The target was an Lrp/AsnC family transcriptional regulator from Bacillaceae, possibly a single domain of it. Its binding site was a largely helical surface, with nonpolar side chains and an adjoining loop flanked by charged residues. All structures and outcomes described here were computed, not measured in an assay.

Target sequence: ENGIIKGYKTIVDAEKLNRNITAFVLFETTKCKDLAAFCSVHPDVMECYRVAGKISYIAKVCTESVHTLEEIIDKAMEFGTPSTNIVLSSHTNMELKLSQDTSSG

Starting design, an 80-residue minibinder: DRQFNIAFSYFDYYLRRLLRRFKKGSISREKARRLFNKAVDRQEEFIKQQSKDPELRKKKDELESYFKERVKEFKKELEQ

Folding the sequences together gives this model.
């Protein structure tokens, strides 16, 4: 019931943090466990997915710059063949509860 | 075992790179601490997940000891 207040808070968002690069790194790999270990401990890797197909692993990376993204890719090349898609813009459909999120509740 | 070596080799590399960035002035002390804490949290979770294998008990102890020492060294470098 506080839609006006929630809209106001949403305006103060990640756009003030435009210094971050978001990318999806798609891997063709037969070393999924090794790649998973690397991705699990890398602080800039936000999400990881083992998927079926020629591309077998996908990492969502949020990092400070193109330079730090390059460093991630260079290290990850030991565990698979990466193909990188840098996010230029994004759109999110928000279908959350009507009230604010409460933990587990 | 290979997954442990991969994870710890990268953790070590990441911390060294983080210190270099801080000492060069590329990131603030506060940001360096935040990134350090995040890296530590990720490594702790990785170790926890891998400890399901009973053969890893001794290796876990060694890794935790090494891990604690690296954490102490990094904090010392960061505050100096």
């Amino acid at each position: 019931e506080n839609g006006i207040i929630k809209g106001y808070k949403t305006i103060v968002d990640a756009e003030k943090l435009n210094r971050n690069i978001t990318a999806f790194v798609l891997f063709e790999t037969t070393k999924c466990k090794d790649l998973a270990a690397f991705c699990s401990v890398h602080p800039d890797v936000m999400e990881c997915y083992r998927v079926a197909g020629k591309i077998s692993y996908i990492a969502k990376v949020c990092t400070e710059s193109v330079h730090t993204l390059e460093e991630i890719i260079d290290k990850a090349m030991e565990f698979g063949t990466p193909s990188t898609n840098i996010v230029l813009s994004s759109h999110t459909n928000m279908e959350l509860k009507l009230s604010q999120d409460t933990s587990s509740g | 075992d290979r997954q442990f070596n991969i994870a710890f080799s990268y953790f070590d590399y990441y911390l060294r790179r983080l210190l270099r960035r801080f000492k060069k002035g590329s990131i603030s002390r506060e940001k360096a601490r935040r990134l350090f804490n995040k890296a530590v949290d990720r490594q702790e979770e990785f170790i926890k997940q891998q400890s399901k294998d009973p053969e890893l008990r001794k290796k876990k102890d060694e890794l935790e000891s090494y891990f604690k020492e690296r954490v102490k060294e990094f904090k010392k470098e960061l505050e100096q």

The binder's first helix ran from target D34, across F38, F79 and V41, to K75 and E71. Its second helix met target A37, the V41 to V45 stretch, and E64. Each step mutated the best binder so far, called the working design, and was compared with it.

In the first step, R2->F + R21->Q came out far behind in the prediction. Both first-helix arginines had formed salt bridges, R2 with target D34 and R21 with target E64, which neutral side chains cannot do. The variant could not be placed reliably on the target, and neither mutation could be blamed individually.

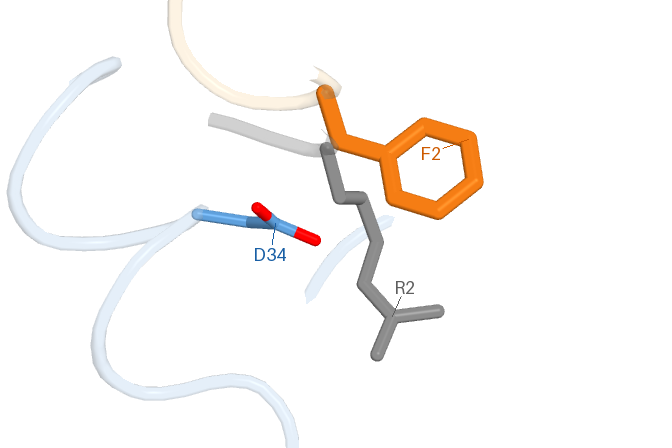
R2->F beside target D34, with the old side chain in gray, the new one in orange and target residues in blue. Only one of the repeated predictions is pictured each time, with dashes for its possible hydrogen bonds; only those that persist from model to model count as bonds in the text.

R21->K left predicted binding about the same and was not kept. The lysine lost the salt bridge to target E64 and only grazed target T68, while binder R42 gained a hydrogen bond to the backbone of target S40. That particular salt bridge appeared dispensable.

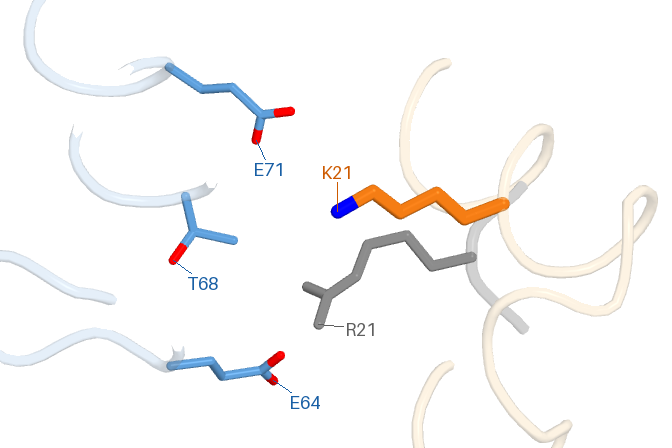
R21->K with target E64, T68 and E71.

I6->V + K31->R + S65->K was predicted to weaken binding. Binder I6 had rested against target D34, F38 and F79, binder K31 had paired with target E64, and S65, in the third helix, had made no stable contact. The variant's placement was too uncertain to interpret.

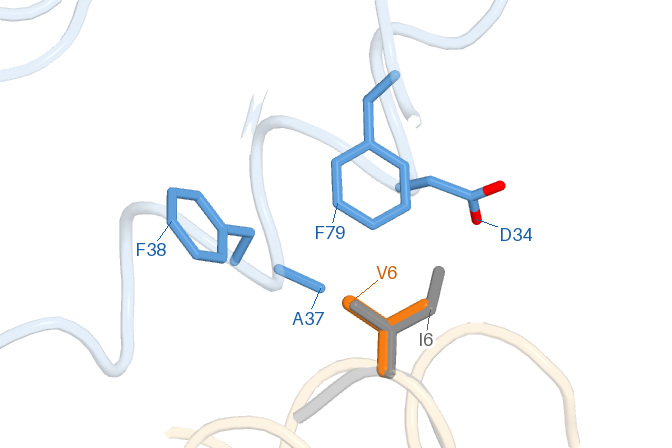
I6->V with target D34, A37, F38 and F79.

I6->V alone also came out behind in the prediction. Valine kept the same three target partners, and binder R42 again reached the backbone of target S40. Being one carbon smaller, valine may have filled this partly aromatic patch less well, although no lost contact showed it.

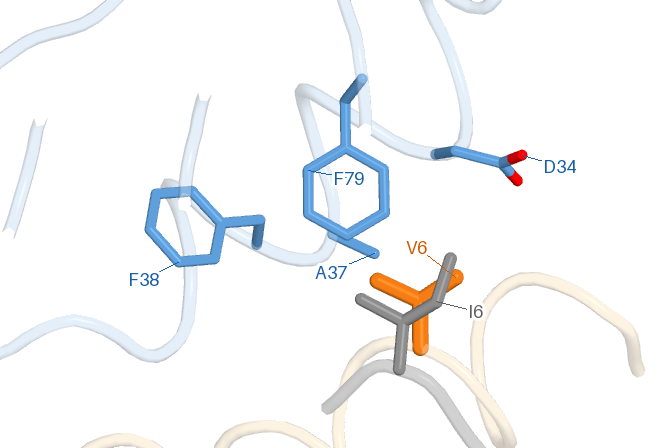
The single mutation I6->V against target D34, A37, F38 and F79.

For R2->E + Q3->P, the prediction was weaker binding. Glutamate replaced the salt bridge to target D34 with a probably repulsive pairing of negative charges. Proline gave up the hydrogen bond from Q3 to the same aspartate and retained only marginal contact with target K33, D34 and A37.

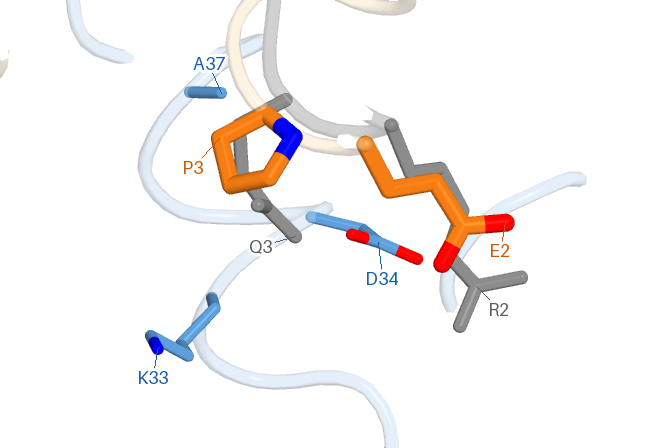
Q3->P and R2->E near target K33, D34 and A37.

Y10->K + L35->V + F46->Y fell far behind in the prediction. Binder Y10 had lain against target F38, H42 and K75, with a hydrogen bond to the histidine. In the second helix, L35 had skimmed target E64 and F46 had covered target A37 and V41. No dependable complex emerged, but a lysine near target K75 and a hydroxyl on a nonpolar patch were both plausible liabilities.

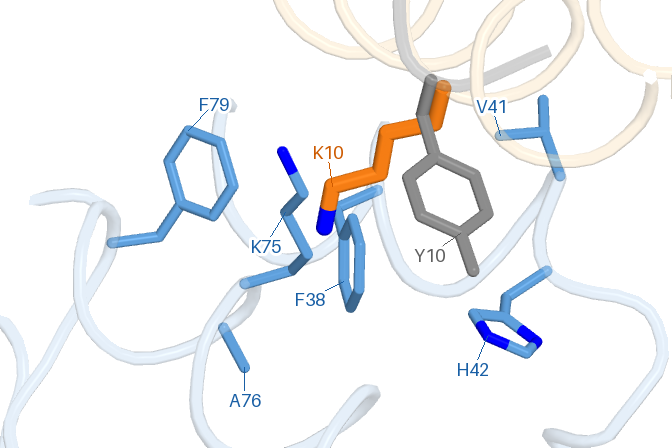
Y10->K overlaid on the earlier design's pose, with target F38, V41, H42, K75, A76 and F79.

Q3->P + Y10->T + R42->A was predicted to weaken binding greatly. It removed three hydrogen-bonding side chains: Q3 had bonded to target D34, Y10 to target H42, and R42 to the backbone of target H42 and V45. The binding mode became uncertain, leaving their separate roles unresolved.

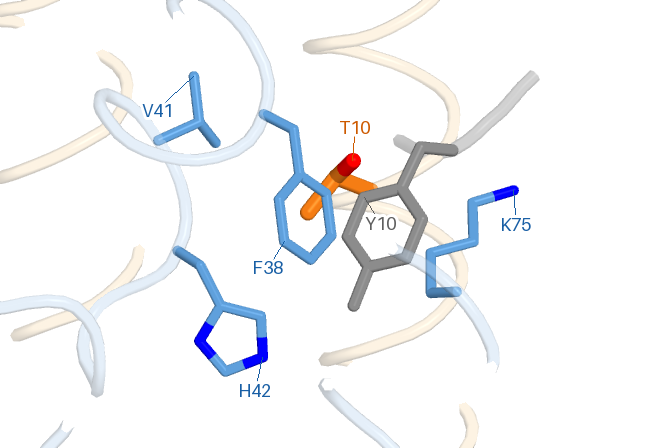
Y10->T with target F38, V41, H42 and K75.

With R2->K + I27->F + A39->G, the design came out far behind in the prediction and could not be positioned with confidence. Lysine preserved the charge that had paired with target D34. Binder I27, in a loop, had only brushed target E64, as A39 had target P43. Glycine may have destabilized the second helix, but the contacts did not establish a cause.

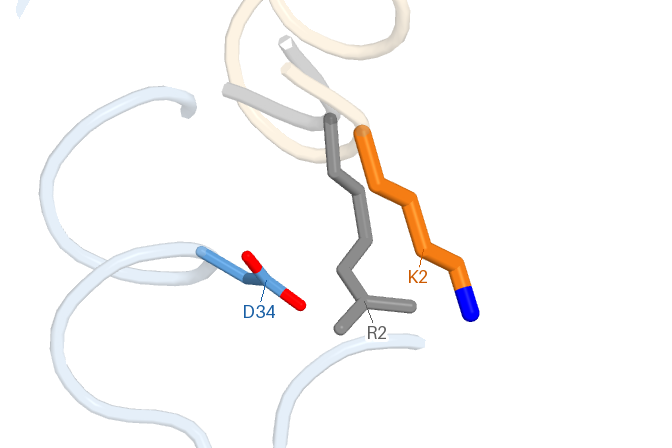
R2->K overlaid on the earlier design's pose, beside target D34.

Y13->N was predicted to weaken binding. The tyrosine, in the first helix, had leaned on target K75, whereas asparagine made no lasting contact. An aromatic ring can lie along a lysine's hydrocarbon chain, and the shorter amide probably could not reach it.

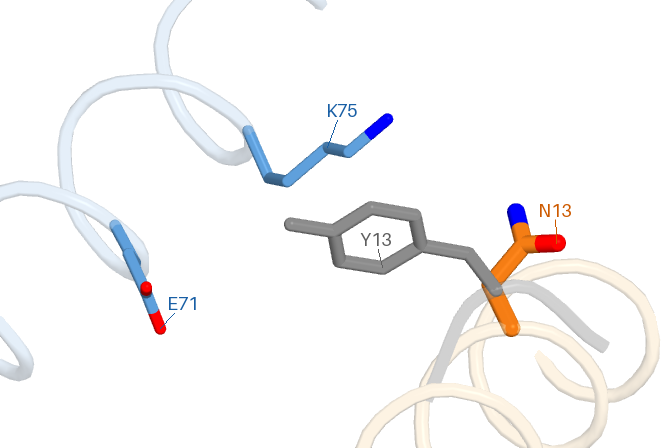
Y13->N with target E71 and K75.

R21->K + A39->K came out far behind in the prediction, with no reliable placement. Since R21->K alone had given up its salt bridge to target E64 at no evident cost, suspicion fell on A39->K. A long, charged side chain may not have fitted where alanine had just met target P43.

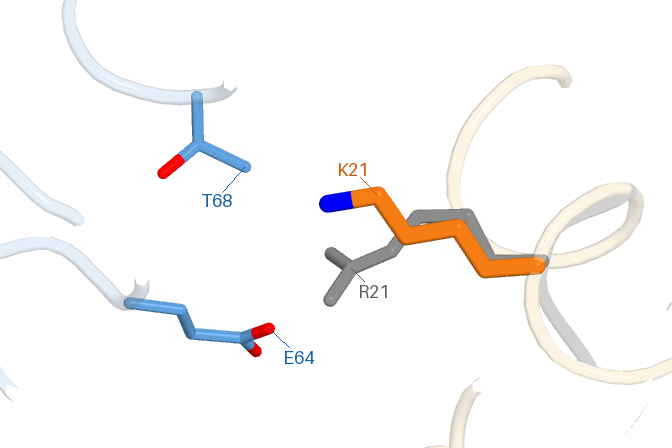
R21->K overlaid on the earlier design's pose, with target E64 and T68.

Predicted binding weakened with R2->E + I6->V. Glutamate again sat against the like-charged target D34, and binder Q3 lost its hydrogen bond to that residue. Valine kept the contacts of I6 but had already been unfavorable alone, so the cost of the charge reversal remained unclear.

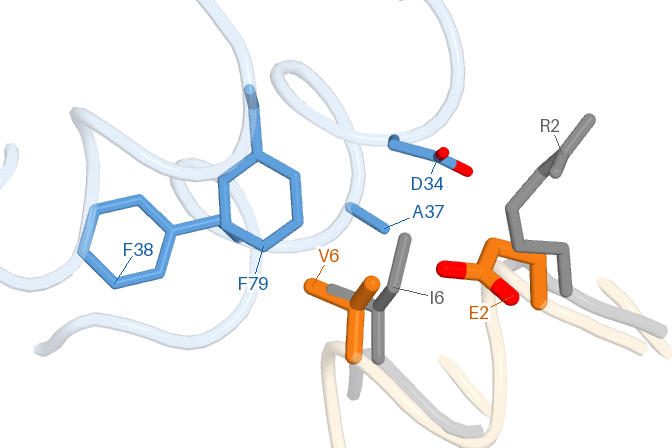
I6->V and R2->E with target D34, A37, F38 and F79.

Y10->A + Q49->E came out far ahead in the prediction and became the working design. Alanine kept contact with target F38 but gave up target H42 and K75, including the hydrogen bond. Position 49, in the second helix, made no stable contact before or after. A small side chain at position 10 may have let the first helix seat better, though neither mutation was tested alone.

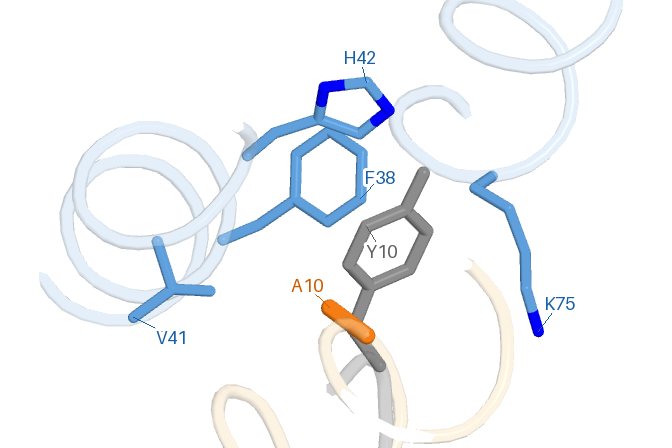
Y10->A with target F38, V41, H42 and K75.

In the new background, R42->V was predicted to weaken binding sharply, and the complex was no longer well defined. Arginine had lain on target V41 and donated hydrogen bonds to the backbone of target H42 and V45. A valine side chain has neither that reach nor any donors, which suggested that R42 anchored the second helix.

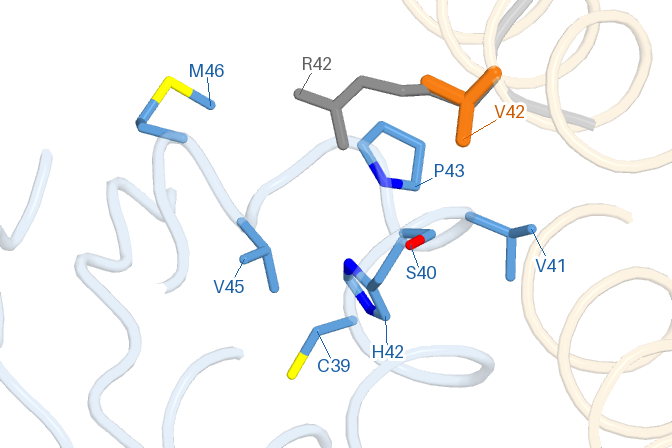
R42->V overlaid on the earlier design's pose, with target C39 through P43, V45 and M46.

Y13->A + Y14->F + R42->N also came out far behind in the prediction. Alanine kept little contact with target K75, while phenylalanine preserved the packing of Y14 on target H42 and P43, and binder I6 gained target A37. Asparagine still touched target V41 but made neither backbone hydrogen bond. The losses at positions 13 and 42 echoed the single mutations there.

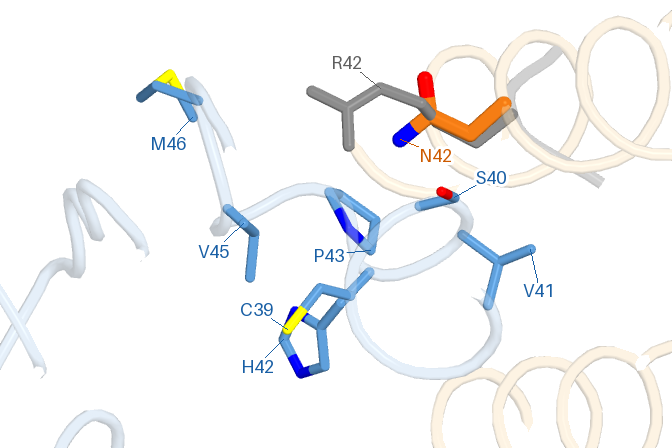
R42->N with target C39 through P43, V45 and M46.

The next step, R2->E + Y13->S, was predicted to weaken binding. Glutamate removed the arginine's like-charge encounter with target K31, but also its salt bridge to target D34. Serine scarcely reached target K75, and binder R17 now lay near that lysine, positive against positive.

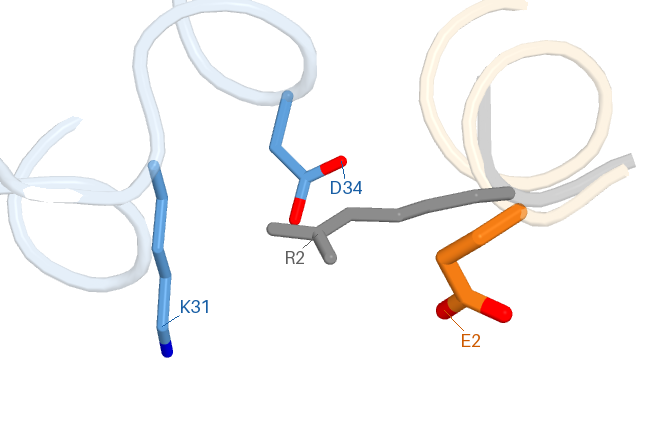
R2->E with target K31 and D34.

L35->R was predicted to strengthen binding and was carried forward. Leucine had only skimmed target E64, whereas arginine formed a salt bridge with it, taking over from binder K31. Binder R21 also gained a salt bridge to target E71. A long, positive side chain appeared to suit this acidic edge of the site.

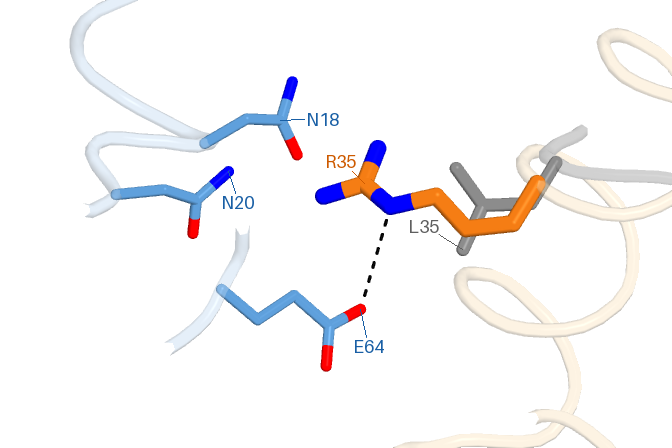
L35->R with target N18, N20 and E64.

I27->A + K31->M made no clear difference to predicted binding and was not retained. Alanine lost a faint contact with target E64, methionine settled against target N18, and binder K38 lost its hydrogen bond to the backbone of target P43. With R35 serving target E64, the charge at binder position 31 seemed unnecessary.

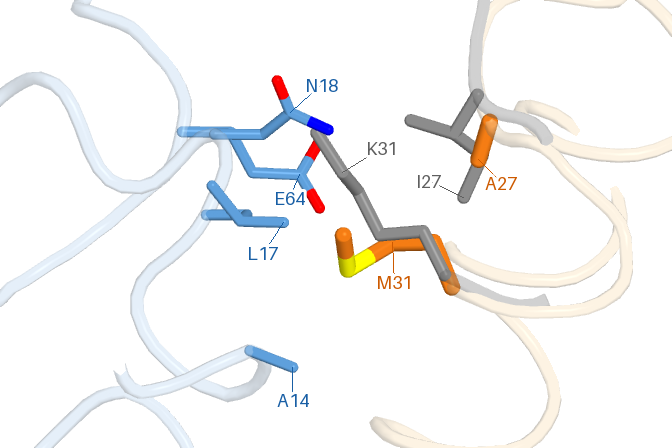
K31->M and I27->A with target A14, L17, N18 and E64.

R35->T + Q43->K dropped far behind in the prediction. Threonine lost the salt bridge to target E64, while binder position 43 remained in marginal contact with target V41. Binder R17 gained target D44 and T68, but R21 lost target T68 and E71, and S9 lost a hydrogen bond to target K75. This agreed with a role for R35, although the added lysine may have contributed.

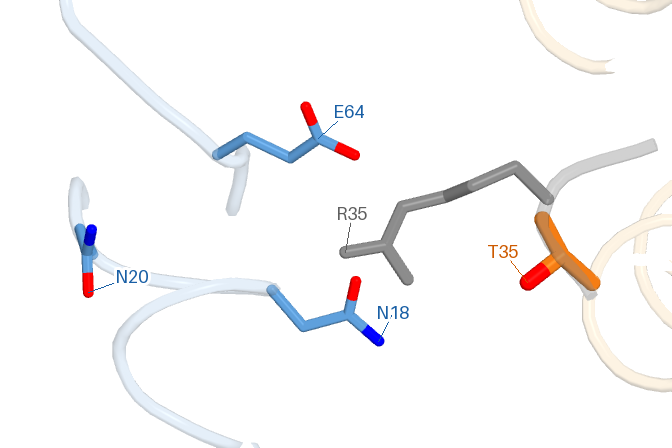
R35->T with target N18, N20 and E64.

I6->V + K31->R + Y66->K came out ahead in the prediction and became the working design. Valine maintained contact with target D34, A37, F38 and F79, arginine only grazed target E64, and position 66, in the third helix, stayed off the interface. Binder Y13 gained a hydrogen bond to the backbone of target E71. These contacts did not clearly explain the gain, and I6->V had been unfavorable in the starting background.

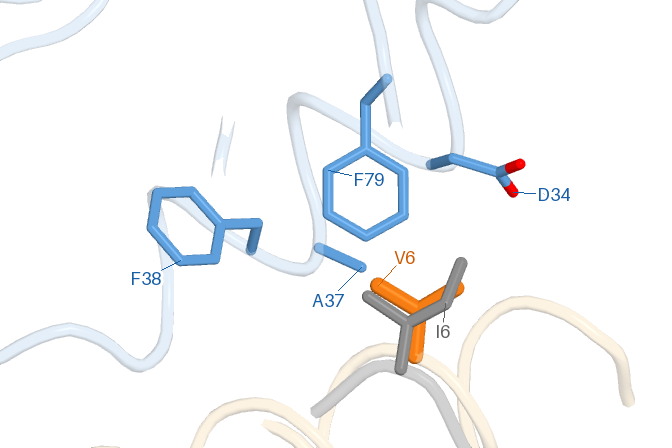
I6->V in this variant, with target D34, A37, F38 and F79.

The best design overall carried I6->V + Y10->A + K31->R + L35->R + Q49->E + Y66->K. It came out far ahead of the starting design in the prediction, with a confidently modelled interface.

Final design: DRQFNVAFSAFDYYLRRLLRRFKKGSISRERARRRFNKAVDRQEEFIKEQSKDPELRKKKDELESKFKERVKEFKKELEQ

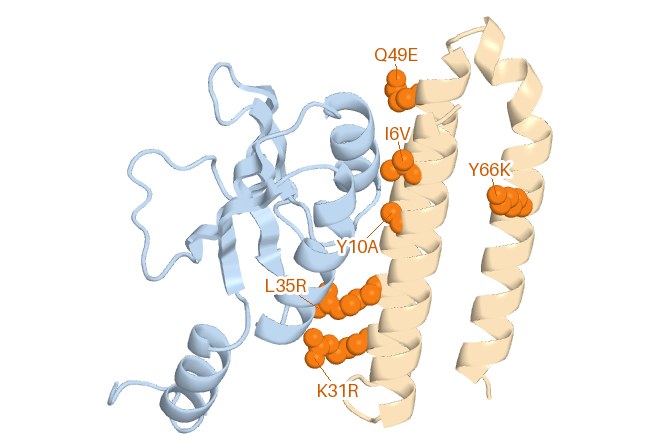
The whole final complex, with the target in pale blue, the binder in pale orange and side chains that differ from the start as orange spheres.

For this target, the predictions favored a nonpolar core with polar anchors around it. In the core, binder V6, A7, A10 and F46 covered target A37, F38, V41 and F79. Alanine at position 10 accompanied the largest gain, and the choice of valine or isoleucine at position 6 appeared to depend on context. Single mutations gave the clearest support to three side chains: arginine at 42 to bond with the target backbone around H42 and V45, arginine at 35 to pair with target E64, and tyrosine at 13 to lie along target K75. The favored designs also kept R2 and Q3 at target D34, an aromatic ring at 14 on target H42 and P43, and R17 and R21 near target E71. The predictions argued against shortening binder residues 13 or 42. With less certainty, since those mutations came in combinations, they also disfavored an acidic residue facing target D34, threonine in place of R35, and lysine or glycine in place of A39.